The target was a glycoside hydrolase from Desulfobulbales: MIRVLTLAMLVLAGGCGRQTVEPPTHLLSLGLSQSEVKTRLLSQYVTWQGVPYRNGGQGRRGLDCSAFVQLTYQQKFGLKLPRTTEQQANLGGLITNSGLRPGDLIFFKTGWNDRHIGIYLEKYRFIHVSTTVGVTISKMTDPYWYERYWQARRVFN

The starting binder was a nanobody of 118 residues: QVQLQESGGGLVQPGGSLRLSCIASGRNFDDYDMGWFRQVPGKERTFVSGISRSGRFTYYVNSVKGRFTISRDRAKNTVYLQMNSLKPEDTAVYYCAARDFYTDEPYWGQGTQVTVSS

Numbering runs sequentially along each chain rather than by an antibody scheme. All structures and effects on binding described here were computed, not measured at the bench.

The site comprised a loop from Thr110 to Asn113, strand residues Lys109, Arg115 and Trp150, and a helical patch of Pro143, Tyr144, Glu147 and Arg148, followed by loop residue Tyr149. The starting nanobody gathered its framework residues Phe37 and Phe47 and its CDR3 residues Ala97 and Arg99 around target Trp112, while CDR2 hydrogen-bonded to target Glu147. Further along CDR3, Phe101 lay against target Lys109 and residues 148 to 150, and binder Asp104 formed salt bridges with target Lys109 and Arg115.

## Mutant 1: position 104

With aspartate 104 to threonine in CDR3, predicted binding went down. Threonine is neutral and cannot reproduce the salt bridges to target Lys109 and Arg115, which was the likely cost. The mutant could not be placed reliably on the target, so its contacts were unknown, and the starting sequence remained the working design.

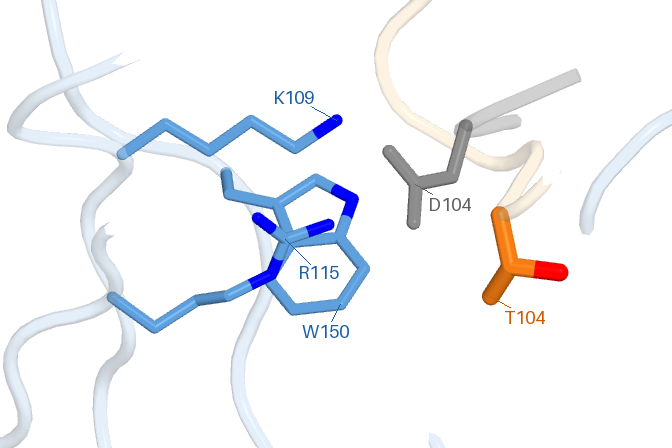
Aspartate 104 to threonine, overlaid on the earlier design's pose, with the old side chain gray, the new one orange, and target Lys109, Arg115 and Trp150 blue. These views use one predicted model apiece and draw its polar contacts as dashes; the text goes by what most predictions agree on, which may be fewer bonds.

## Mutant 2: position 104

For aspartate 104 to phenylalanine, predicted affinity fell relative to the working design. Again no trustworthy pose emerged. Presumably a large hydrophobic ring was a poor substitute for a carboxylate beside two positively charged target side chains. The aspartate stayed.

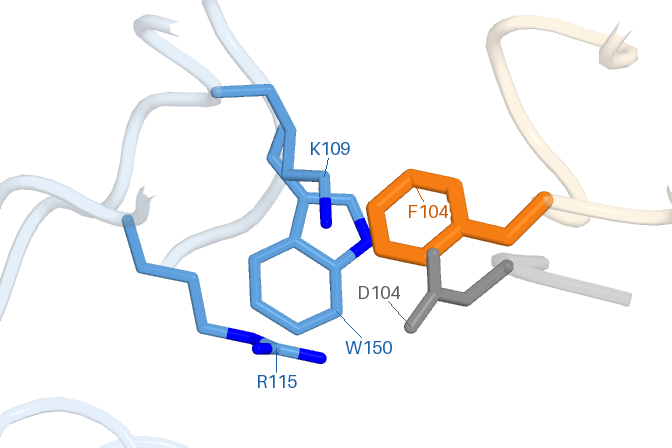
Aspartate 104 to phenylalanine, with target Lys109, Arg115 and Trp150.

## Mutant 3: position 106

Proline 106 to isoleucine in CDR3 was predicted to improve binding. The proline had made no consistent contact, and the isoleucine only grazed target Trp112, while binder Tyr102 lost a backbone hydrogen bond to target Trp150. These contacts hardly explained the gain, though removing proline's backbone constraint may have let the loop settle differently. The replacement was carried forward.

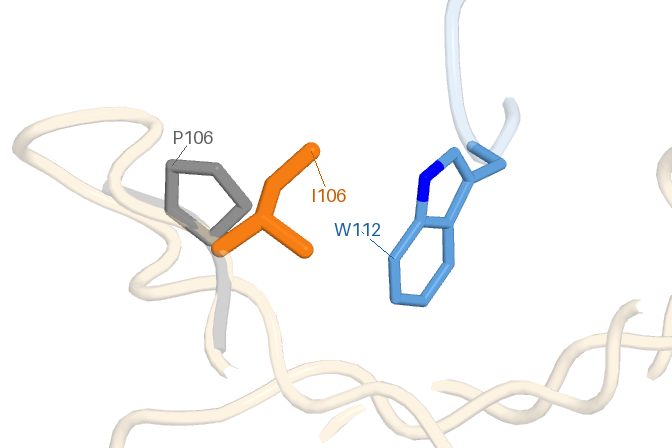
Proline 106 to isoleucine beside target Trp112, with the old binder overlaid on the new pose.

## Mutant 4: position 57

The phenylalanine 57 to tyrosine mutant bound better in the prediction. This CDR2 ring had rested against target Pro143, Tyr144, Glu147 and Arg148. Tyrosine kept all but the Pro143 contact and added a hydrogen bond to the backbone of target Tyr144. Its hydroxyl plausibly anchored a ring that already suited the helix, and it joined the working design.

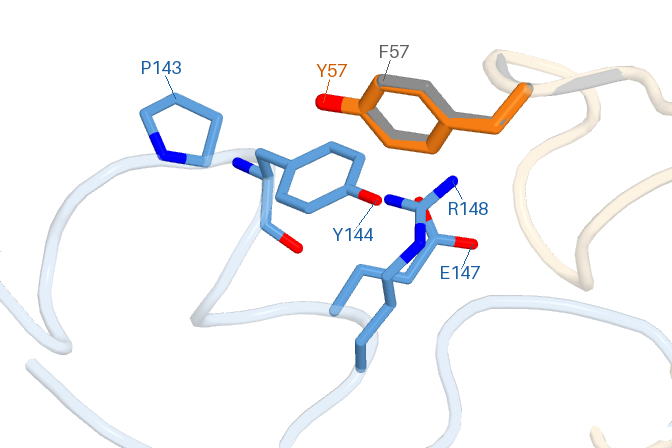
Phenylalanine 57 to tyrosine beside target Pro143, Tyr144, Glu147 and Arg148, with the old binder overlaid on the new pose.

## Mutant 5: position 33

The computed outcome of aspartate 33 to phenylalanine, in CDR1, was a loss of binding. The aspartate had touched target Trp112; the ring reached both Trp112 and Gly111, and binder Arg99 gained a hydrogen bond to target Asn113. The added contacts did not account for the result, so perhaps the bulk or the missing charge outweighed them. The replacement was dropped.

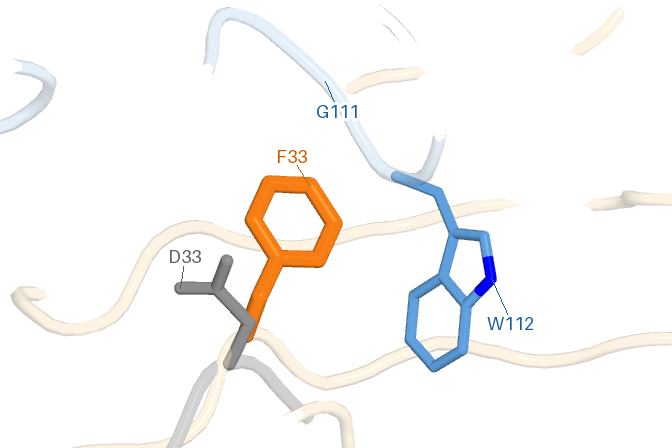
Aspartate 33 to phenylalanine, with target Gly111 and Trp112.

## Mutant 6: position 53

With arginine 53 to lysine in CDR2, modelled binding went up. Lysine preserved the backbone-mediated hydrogen bonds with target Glu147 and also leaned against that residue. Elsewhere, binder Asp33 gained a salt bridge to target Arg148 and binder Arg99 a hydrogen bond to target Asn113, while binder Tyr57 and Tyr59 let go of Arg148. The benefit may have come as much from this rearrangement as from the lysine's own contact. Lys53 entered the working design.

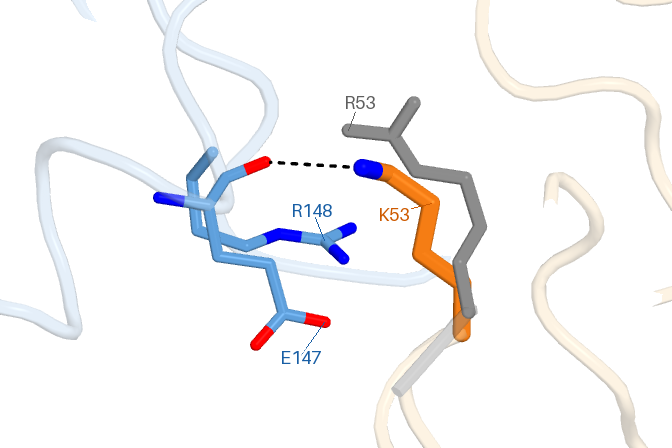
Arginine 53 to lysine, with target Glu147 and Arg148.

## Mutant 7: position 99

For arginine 99 to glutamate in CDR3, predicted affinity fell steeply. The arginine had lain along target Trp112, hydrogen-bonding to its backbone and to Asn113. Glutamate kept only the packing, and binder Lys53 lost the bond from its backbone to target Glu147. Arg99 had started out near the like charge of target Arg115, but its hydrogen bonds apparently mattered more than any repulsion, and it was retained.

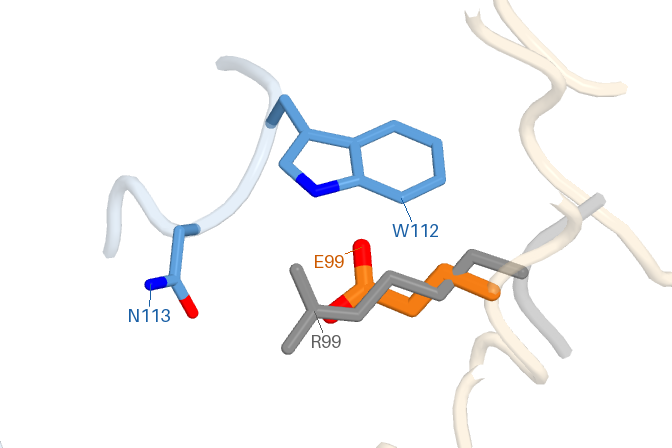
Arginine 99 to glutamate, with target Trp112 and Asn113.

## Mutant 8: position 104

Aspartate 104 to asparagine was predicted to impair binding. The salt bridges to target Lys109 and Arg115 gave way to a hydrogen bond with Lys109 alone. Binder Asp33, Lys53 and Tyr57 also lost polar contacts, though Tyr57 again touched target Arg148. Because asparagine nearly matches aspartate in shape, this pointed to charge as what all the replacements here had lacked. Asp104 stayed.

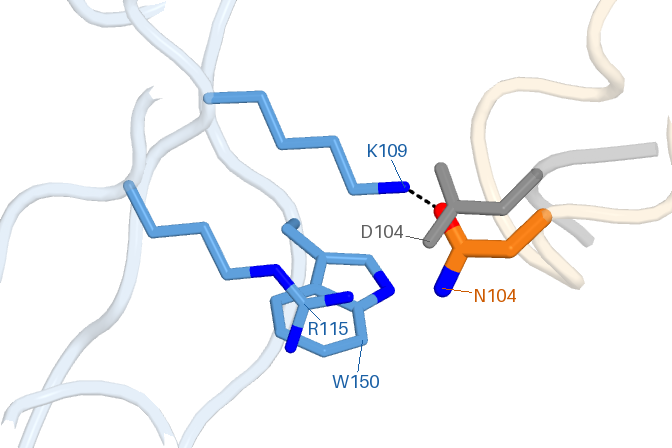
Aspartate 104 to asparagine, with target Lys109, Arg115 and Trp150.

## Mutant 9: position 101

The phenylalanine 101 to aspartate mutant bound far worse in the prediction. The phenylalanine had nestled among target Lys109, Arg148, Tyr149 and Trp150, with its backbone hydrogen-bonded to Lys109. No dependable pose was found for the mutant, which was discarded. Despite the positive charges nearby, this patch seemed to need a broad nonpolar surface that a small acid could not supply.

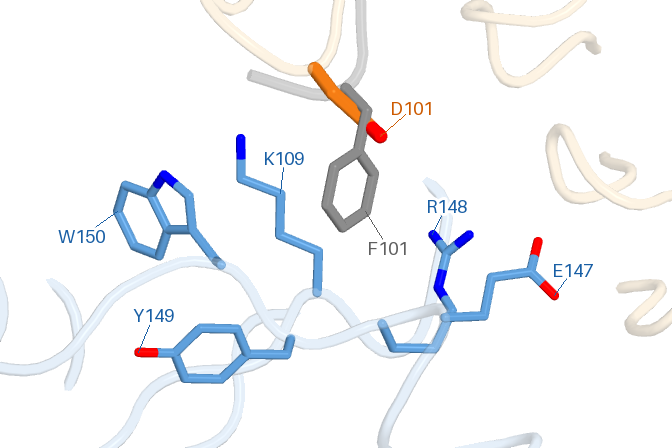
Phenylalanine 101 to aspartate, overlaid on the earlier design's pose, with target Lys109, Glu147, Arg148, Tyr149 and Trp150.

## Mutant 10: position 57

The computed result of tyrosine 57 to leucine was a large loss of binding. Leucine still touched target Tyr144 but made no hydrogen bond to its backbone, and it traded contact with target Glu147 for Arg148. The bond from the backbone of binder Lys53 to Glu147 also went. Hydrophobic contact alone appeared insufficient here, and the tyrosine was kept.

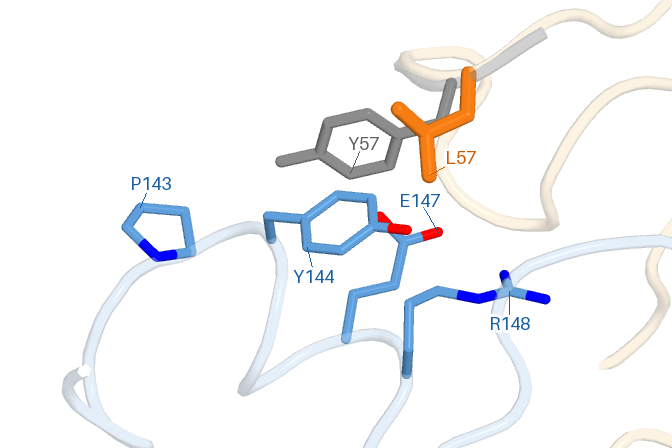
Tyrosine 57 to leucine, with target Pro143, Tyr144, Glu147 and Arg148.

## Mutant 11: position 54

With serine 54 to histidine in CDR2, predicted binding dropped sharply. Serine had hydrogen-bonded to target Glu147 through both backbone and hydroxyl. Histidine kept the backbone bond, but its ring merely rested on the glutamate, and neighbouring binder Lys53 lost its own backbone bond there. Renewed contacts from binder Tyr57 and Tyr59 to target Arg148 did not compensate. A small hydroxyl probably fitted this carboxylate better, and Ser54 stayed.

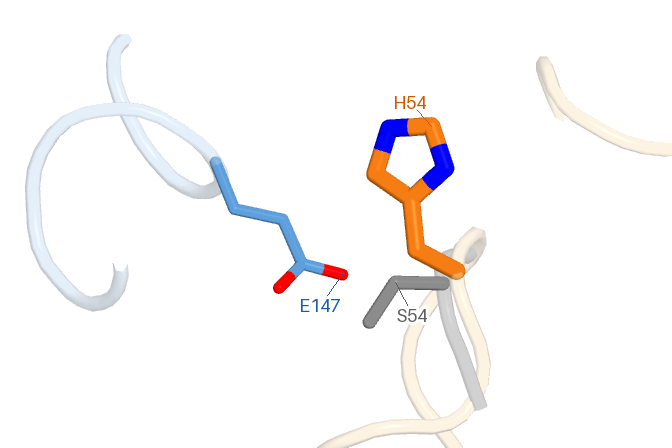
Serine 54 to histidine beside target Glu147, with the old binder overlaid on the new pose.

## Mutant 12: position 33

For aspartate 33 to glutamate, modelled affinity fell. Although the charge was conserved, glutamate lost the salt bridge to target Arg148 and only brushed target Trp112. Binder Tyr57 and Tyr59 contacted Arg148 instead. The extra methylene likely put the carboxylate out of position, and the working design was unchanged.

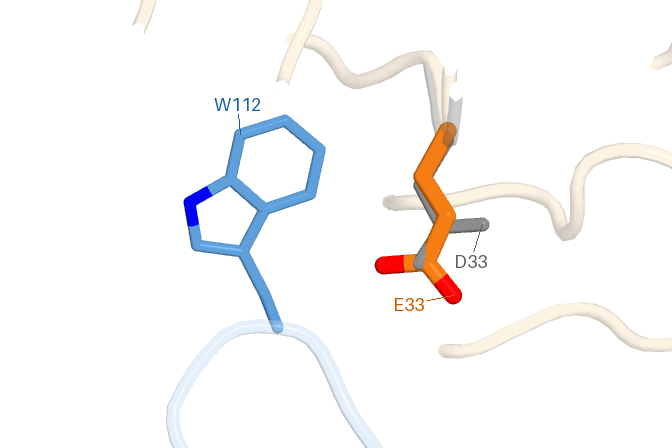
Aspartate 33 to glutamate beside target Trp112, with the old binder overlaid on the new pose.

## Mutant 13: position 99

Arginine 99 to threonine was predicted to weaken binding. Like glutamate, threonine still touched target Trp112 but lost the hydrogen bonds to its backbone and to Asn113, and the backbone of binder Lys53 again released target Glu147. Both replacements suggested that this target loop needed arginine's reach and hydrogen-bond donors. Arg99 remained.

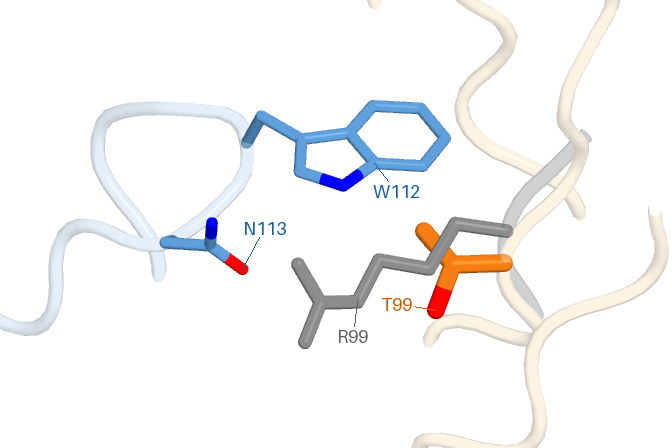
Arginine 99 to threonine, with target Trp112 and Asn113.

## Mutant 14: position 33

The aspartate 33 to leucine mutant bound much worse, as modelled. Leucine maintained contact with target Trp112 but could not form the salt bridge to target Arg148, which again met binder Tyr57 and Tyr59. Taken with phenylalanine and glutamate, this suggested that the position favored a side chain both short and acidic. The aspartate was retained.

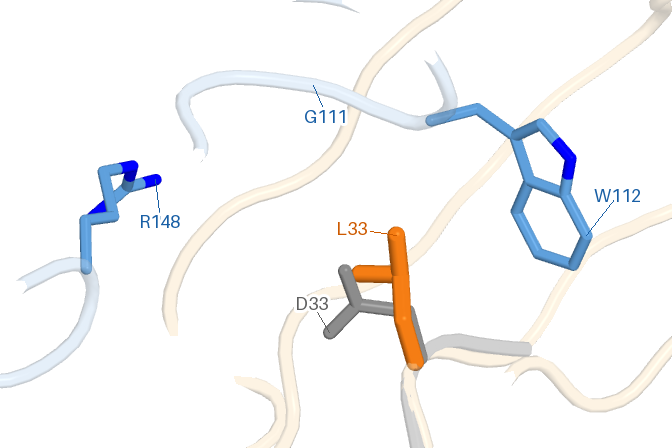
Aspartate 33 to leucine, with target Gly111, Trp112 and Arg148.

## Mutant 15: position 34

The predicted effect of methionine 34 to glutamate, in CDR1, was a loss of binding. Either residue scarcely reached target Trp112. However, binder Asp33 lost its salt bridge and binder Lys53 its backbone bond to target Glu147, while binder Tyr57 regained contact with target Arg148. This methionine usually points into a nanobody's core, so a charge there may have disturbed the adjacent loops. The replacement was set aside.

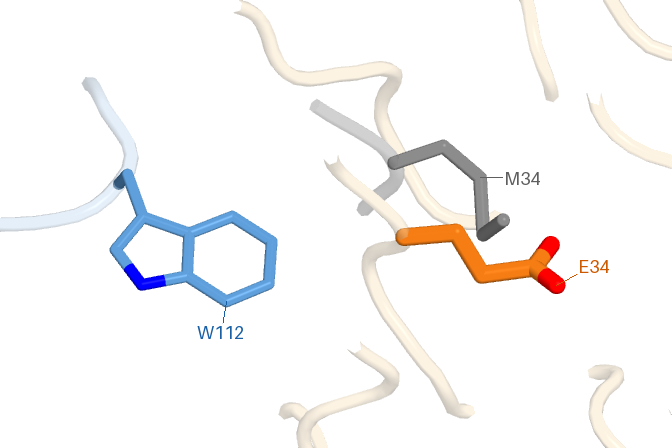
Methionine 34 to glutamate, with target Trp112.

## Mutant 16: position 57

With tyrosine 57 to tryptophan, computed binding went down steeply. The indole lay against target Tyr144 and Arg148 and hydrogen-bonded to Glu147 instead of the Tyr144 backbone. Binder Asp33, Lys53 and Arg99 lost polar contacts with target Arg148, Glu147 and Asn113, respectively, suggesting that the larger ring shifted the wider interface. Tyrosine, the only residue tried here that bonded to the Tyr144 backbone, stayed.

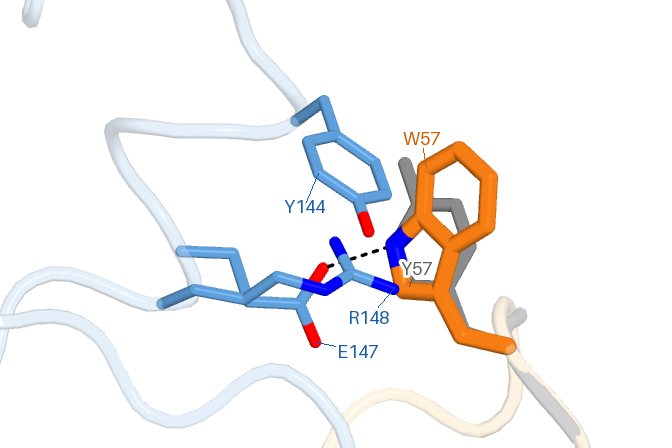
Tyrosine 57 to tryptophan beside target Tyr144, Glu147 and Arg148, with the old binder overlaid on the new pose.

## The final design and what the target favored

The best design combined proline 106 to isoleucine, phenylalanine 57 to tyrosine and arginine 53 to lysine. It was predicted to bind far better than the starting nanobody, and its interface was modelled with confidence.

Its sequence was: QVQLQESGGGLVQPGGSLRLSCIASGRNFDDYDMGWFRQVPGKERTFVSGISKSGRYTYYVNSVKGRFTISRDRAKNTVYLQMNSLKPEDTAVYYCAARDFYTDEIYWGQGTQVTVSS

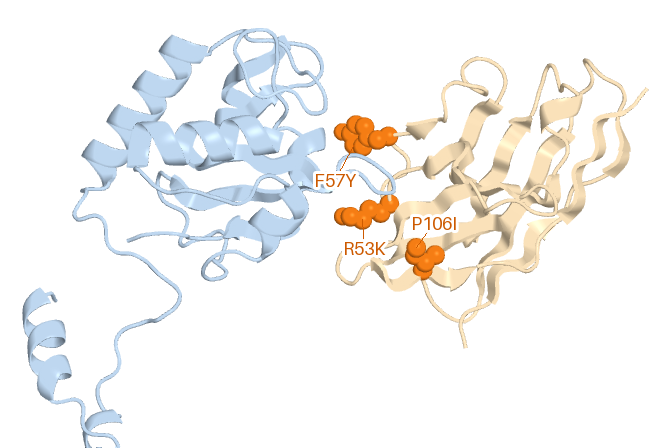
The whole final complex, with the target pale blue, the binder pale orange, and the side chains that differ from the start as orange spheres.

At the target's Trp112 loop, the predictions favored a long hydrogen-bond donor, arginine, at binder position 99. They also favored a short acid at binder position 33, touching Trp112 and pairing with target Arg148. Binder Phe37, Phe47, Ala97 and Tyr59 lined the same loop but were never varied. At its edge, isoleucine was preferred to proline at binder position 106, for reasons the contacts left unclear.

Along the target helix, the predictions favored a small hydroxyl at binder position 54 and lysine over arginine at 53, both joining the untested Ser52 around target Glu147. Position 57 did best with tyrosine, which combined ring packing with a bond to the target backbone. In CDR3, the preferred residues were an aromatic at 101, against target Lys109 and residues 148 to 150, and aspartate at 104, pairing with target Lys109 and Arg115.

The changes to avoid, on these predictions, were neutralizing binder Asp33 or Asp104, lengthening Asp33, shortening Arg99 or reversing its charge, putting an acid at 34 or 101, adding bulk at 54, and exchanging Tyr57 for leucine or tryptophan.